Minibinder variants against an archaeal AsnC/Lrp protein

The target was an archaeal transcription regulator AsnC/Lrp ligand binding domain-containing protein.

Target sequence: MPTAYVLINTEIGAEEEVLKQLRQMPPVKEAYLVYGVYDIVAKVEAESMDKLKETVSWNIRRLEKVRSTLTMLVMSPE

Starting binder: GRVRFRIIVERTENYDPGAYDLEEHAVNVVVFEMTYSDDPREFRRNIRRLIRSLRRNGIVIARAAARAFIRLFYRSQGIEVDDDDQ

Predicted starting complex, target first:
Amino acid sequence: MPTAYVLINTEIGAEEEVLKQLRQMPPVKEAYLVYGVYDIVAKVEAESMDKLKETVSWNIRRLEKVRSTLTMLVMSPE
Amino acid sequence: GRVRFRIIVERTENYDPGAYDLEEHAVNVVVFEMTYSDDPREFRRNIRRLIRSLRRNGIVIARAAARAFIRLFYRSQGIEVDDDDQ
């Protein structure tokens, strides 16, 4: 199943709010707070690469208090 | 095992709701490849290698974020790692 790990930077003070929103999205399987430049790490799984990219680009990044993302797409092993 | 990631950094202030291809709107695209096993020394080395690889491309992340990513991937592969400090 196509998988991505997303690091999410939020507006100051919005970390818990965004975390709760992420956890309500079915493709988001795990999410928790981290320290540093990014505030949240999320594991995202979808039925296809297209649906995976849609979840990250459309659903996560359109959250009002998300400022930036770093997405780690799992590629096939060589 | 061995795995390759495409790492895509994108800032929301440049968001285009009509675009769904992450790579078309990325600030940076980095390819990161690692080998992994149940050896905790390799786990710690992968954390350092990820941080260094991103830094070479102008991207800074905290060790905790890098560790969280690597640990989540390891768990998805059925590999448990020690709770040792970084």
């Amino acid at each position: 199943m196509p998988t991505a790990y997303v690091l999410i930077n939020t507006e100051i003070g919005a970390e818990e709010e965004v975390l709760k929103q992420l956890r309500q999205m079915p493709p988001v399987k795990e999410a928790y707070l981290v320290y540093g430049v990014y505030d949240i790490v999320a594991k995202v799984e979808a039925e296809s690469m297209d649906k995976l990219k849609e979840t990250v680009s459309w659903n996560i990044r359109r959250l009002e208090k998300v400022r930036s993302t770093l997405t780690m797409l799992v590629m096939s092993p060589e | 095992g061995r795995v390759r990631f495409r790492i895509i950094v994108e800032r929301t202030e440049n968001y285009d709701p009509g675009a769904y291809d992450l790579e078309e709107h990325a600030v940076n695209v980095v390819v990161f490849e690692m080998t992994y096993s149940d050896d905790p020394r390799e786990f710690r080395r992968n954390i350092r290698r990820l941080i260094r690889s991103l830094r070479r491309n102008g991207i800074v992340i905290a060790r905790a974020a890098a560790r969280a990513f690597i640990r989540l991937f390891y768990r998805s592969q059925g590999i448990e790692v020690d709770d040792d400090d970084q």

All structures and binding changes were computed from a model of each variant's interface, not measured.

Design 1. The starting binder, the initial reference, received F to D at position 69, in helix 2. F69 had rested against target Y5 and M72. Predicted binding fell sharply, and the replacement was dropped. No reliable complex emerged, probably because aspartate put a charge where a hydrophobic ring had fitted.

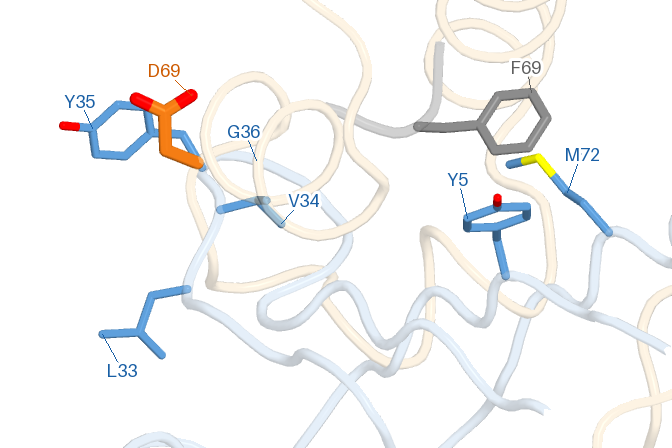
F to D at position 69, overlaid on the earlier pose, with the old side chain gray, the new one orange and target residues, including Y5 and M72, blue. Dashes in these pictures mark polar contacts in a single prediction; the text follows the consensus of the predictions, so the two can differ.

Design 2. T to E at position 12 changed a loop residue that had hydrogen-bonded to the backbone of target R67. The modelled hold tightened, making this the reference. E12 lay against R67 and formed a salt bridge with it, a plausible source of the gain. Binder Y15 also added contacts with target R61, V66 and R67.

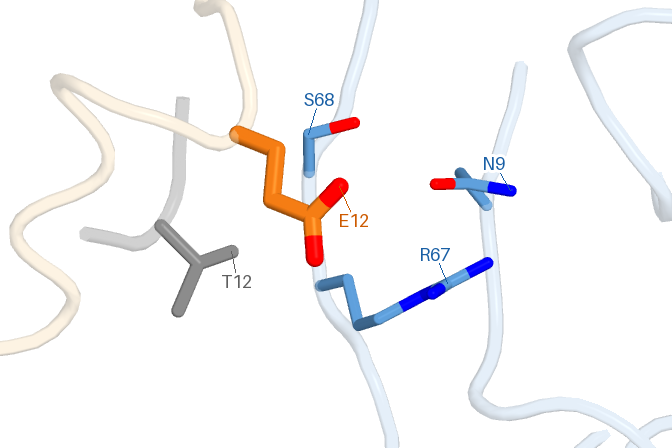
T to E at position 12 near target N9, R67 and S68, with the old binder overlaid on the new pose.

Design 3. Y to F at position 20 came with A to T at position 65. Loop residue Y20 had contacted target S57 and W58, while A65, in helix 2, had touched target L7. The predicted outcome was a steep decline, and neither was kept. The binder could not be placed reliably. The lost hydroxyl or the branched threonine might have been responsible, but their effects were not separated.

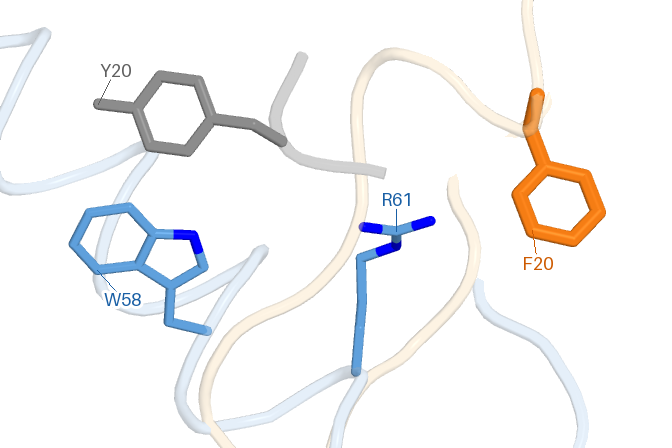
Y to F at position 20, overlaid on the earlier pose, with target W58 and R61.

Design 4. S to I at position 76 replaced a helix 2 serine that had hydrogen-bonded to target Y5. The prediction placed it far below the reference, which stood. Isoleucine touched target Y5 and K43 but could not make that bond, suggesting that nonpolar bulk was a poor substitute for the hydroxyl.

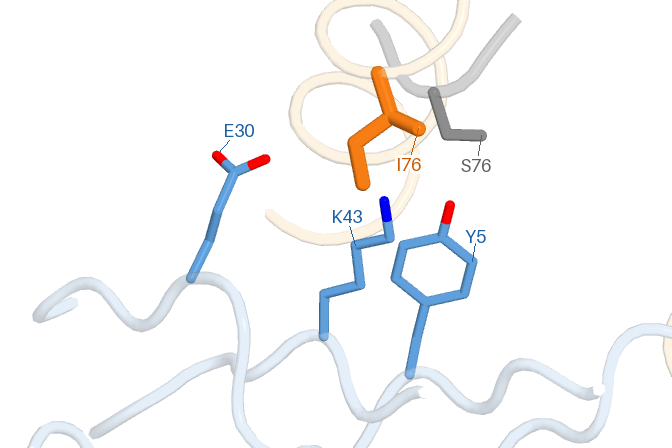
S to I at position 76, with target Y5, E30 and K43.

Design 5. E to W at position 12 exchanged the loop glutamate paired with target R67. Estimated affinity was lower than the reference's, so glutamate stayed. Tryptophan spread across target R61 and V66 through T69, but the salt bridge and binder Y15's recently added contacts disappeared. Those losses apparently outweighed the wider coverage.

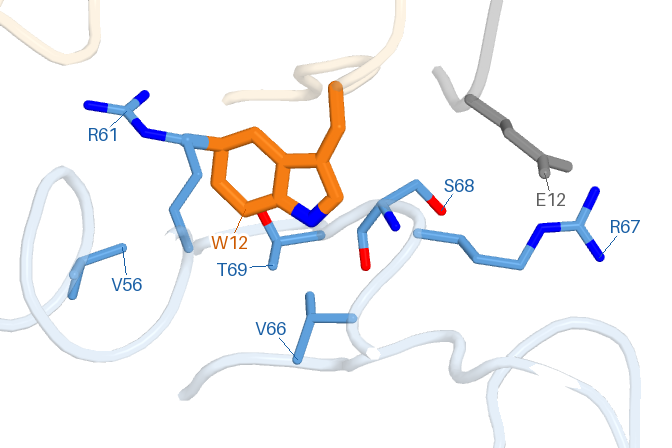
E to W at position 12 near target R61 and V66 through T69, with the old binder overlaid on the new pose.

Design 6. V to E at position 9 altered a strand 1 residue lying against target L70. Predicted binding improved, and this became the reference. E9 still touched L70, so its own contacts did not explain the gain. The binder may have settled differently: its F5, E10 and R11 gained packing against target M72, R61 and S68, respectively, while E12 lost its salt bridge.

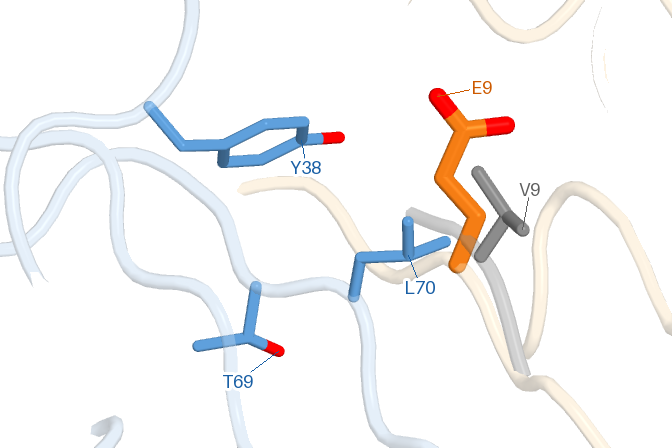
V to E at position 9, with target Y38, T69 and L70.

Design 7. E to H at position 10 was combined with E to T at position 12. E10, in strand 1, had made a salt bridge with target R61 and a backbone bond with T69, while E12 had contacted target R67. With both replacements, the computed hold tightened, giving a new reference. H10 kept the backbone bond and hydrogen-bonded to R61, and T12 bonded to the backbones of target V66 and R67. Binder Y20 also gained contacts with target D50, K53 and S57. This polar network may have helped, though neither replacement could be credited alone.

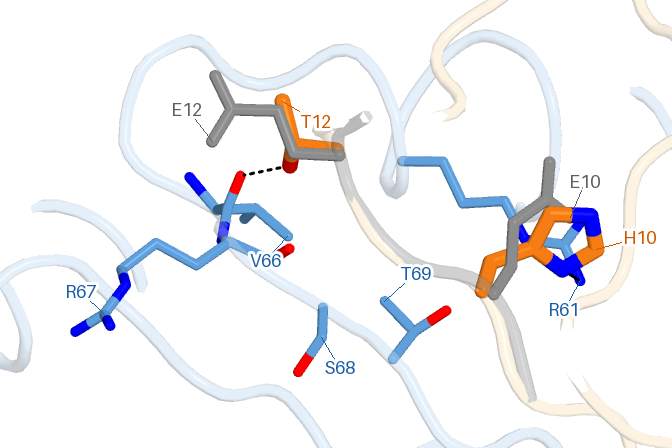
E to H at position 10 and E to T at position 12, with target R61 and V66 through T69.

Design 8. The binder received I to E at position 61, a loop site touching target L7. The result was a large predicted decline, so isoleucine stayed. Glutamate lay against target V37 and Y38 instead, where its charge was probably partly shielded from water without a compensating partner.

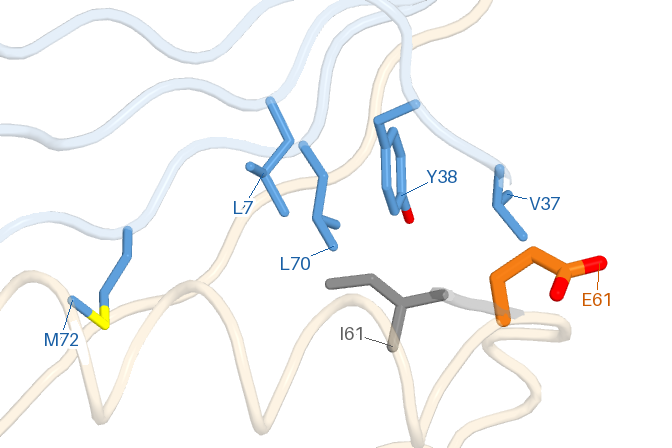
I to E at position 61, with target L7, V37 and Y38.

Design 9. F to R at position 5 replaced a strand 1 ring nestled against target Y5, M72 and V74. The model ranked it far below the reference, which was retained. It gave no dependable binding arrangement, likely because charged arginine suited this largely nonpolar patch poorly.

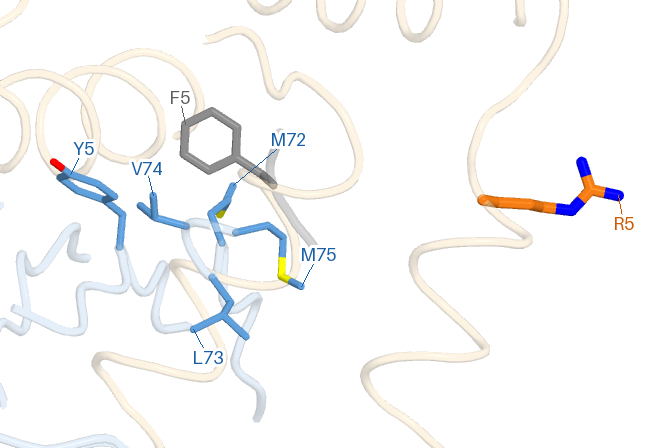
F to R at position 5, overlaid on the earlier pose, with target Y5, M72 and V74.

Design 10. I to L at position 70 accompanied L to M at position 72, both in helix 2. I70 had made no consistent target contact, whereas L72 had touched target Y5, Y32 and V41. Estimated affinity was close to that of the reference, which remained in place. L70 likewise lacked a steady partner. Methionine kept leucine's contacts and also reached target E30, A42 and K43, suggesting that its flexible chain was accommodated.

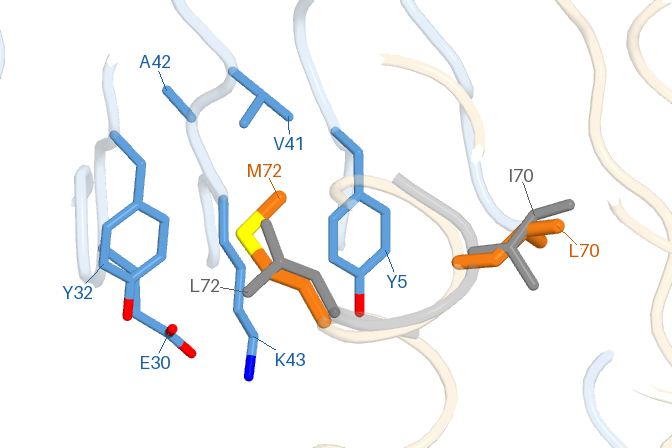
L to M at position 72 and I to L at position 70, with target residues including Y5, Y32 and V41.

Design 11. F to V at position 5 put a smaller hydrophobic residue where the ring had met target Y5, M72 and V74. Predicted binding was greatly reduced, and phenylalanine stayed. Valine only grazed target L73 and M75, so this site seemed to need reach as well as nonpolar character.

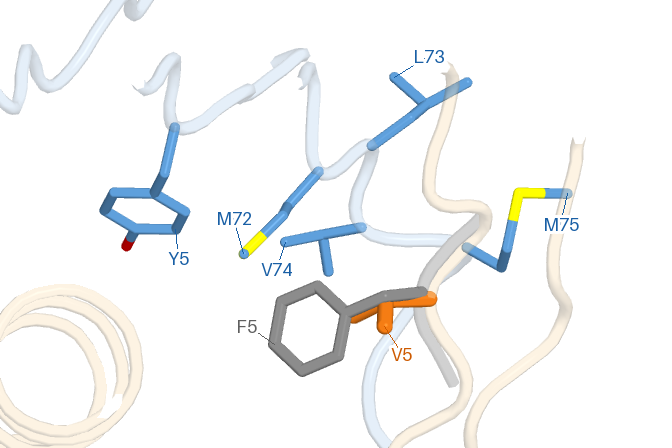
F to V at position 5, with target Y5 and M72 through M75.

Design 12. E to H at position 9 replaced the strand 1 glutamate beside target L70. With histidine present, the modelled hold loosened, so E9 was kept. Histidine touched the same leucine, and the contacts offered no explanation.

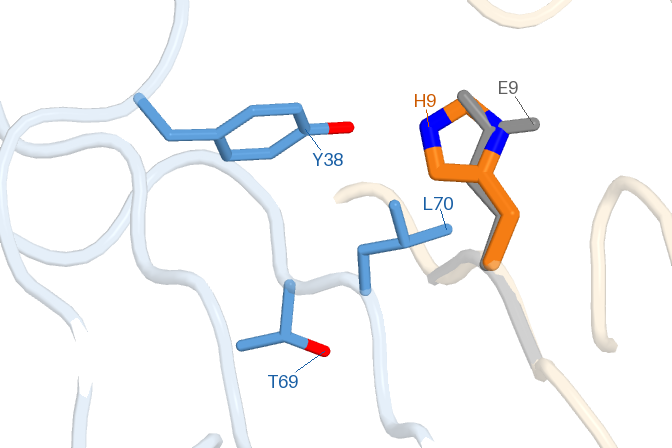
E to H at position 9, with target Y38, T69 and L70.

Design 13. R to E at position 6 reversed a charge in strand 1. R6 had shared a backbone hydrogen bond with target L73 and leaned on M75. The computed outcome was a decline, and arginine stayed. Glutamate preserved both contacts, but binder Y20 lost its contacts with target D50, K53 and E54, hinting at an indirect effect.

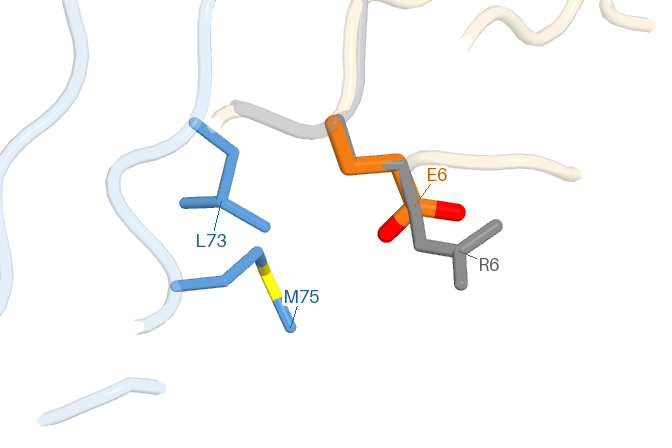
R to E at position 6, with target L73 and M75.

Design 14. L to F at position 72 enlarged the helix 2 residue facing target Y5, Y32 and V41. The prediction put it far below the reference, and it was dropped. The ring kept those partners and added target E30 and K43, while binder T12 lost its bond to target V66. Since methionine had reached similarly far without evident harm, rigid bulk was the likely problem.

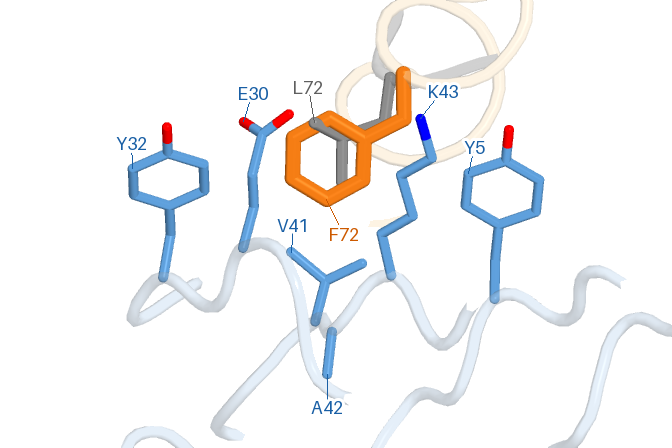
L to F at position 72, with target Y5, E30, Y32, V41 and K43.

Design 15. I to K at position 61 brought a positive charge to the loop site beside target L7. Estimated affinity was much lower, leaving the reference unchanged. Lysine hydrogen-bonded to target N9 and touched V37 and Y38, but left L7. With both charges faring poorly, the site appeared to prefer a hydrophobic side chain.

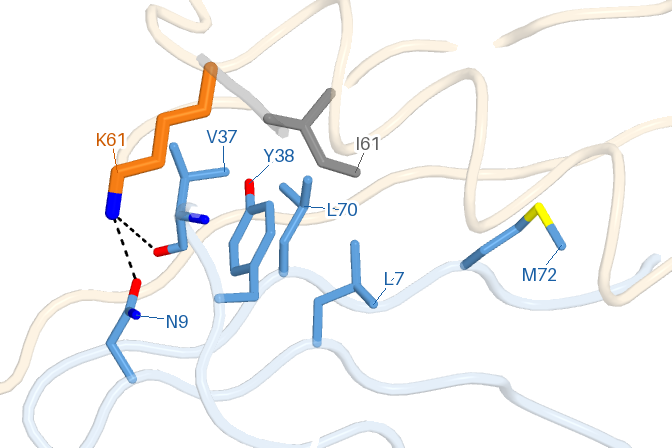
I to K at position 61, with target L7, N9, V37 and Y38.

Design 16. I to N at position 7 changed a strand 1 residue seated against target L70 and M72. Predicted binding dropped steeply, and isoleucine was retained. No trustworthy complex was obtained, plausibly because a polar amide matched those two nonpolar side chains badly.

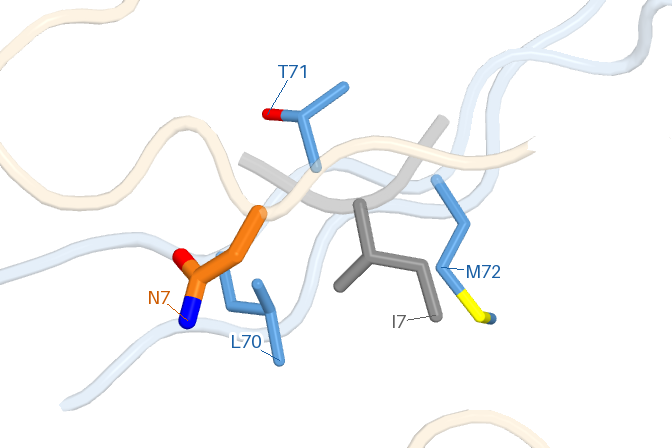
I to N at position 7, overlaid on the earlier pose, with target L70, T71 and M72.

Design 7 was the best overall, with a confidently modelled interface and predicted binding far better than the start's. It carried V to E at position 9 and E to H at position 10, with position 12 back at threonine.

Final binder: GRVRFRIIEHRTENYDPGAYDLEEHAVNVVVFEMTYSDDPREFRRNIRRLIRSLRRNGIVIARAAARAFIRLFYRSQGIEVDDDDQ

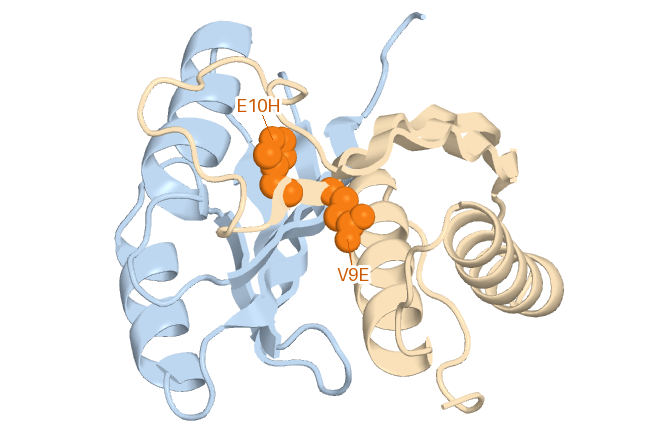
The whole final complex, with the target pale blue, the binder pale orange and side chains that differ from the start as orange spheres.

The predictions favored a binder whose strand 1 paired, backbone to backbone, with target T69 through M75, supported by well-fitted hydrophobic side chains. That meant aromatic rings at binder positions 5 and 69 against target Y5 and M72, and isoleucines at 7 and 61 against target L70 and L7, respectively. Binder position 72 suited leucine or flexible methionine, and 76 suited a small hydrogen-bonding serine. Among the binder's other polar positions, the preferred set was R6, E9, H10 and T12, the last two bonding to target R61 and the backbone around R67.

The predictions disfavored charged or polar residues at binder positions 5, 7, 61 and 69, a small side chain at 5, charge reversal at 6, histidine at 9, bulky rings at 12 or 72, isoleucine at 76, and F20 combined with T65. Matching each patch's shape and chemistry appeared to matter more than touching additional target residues.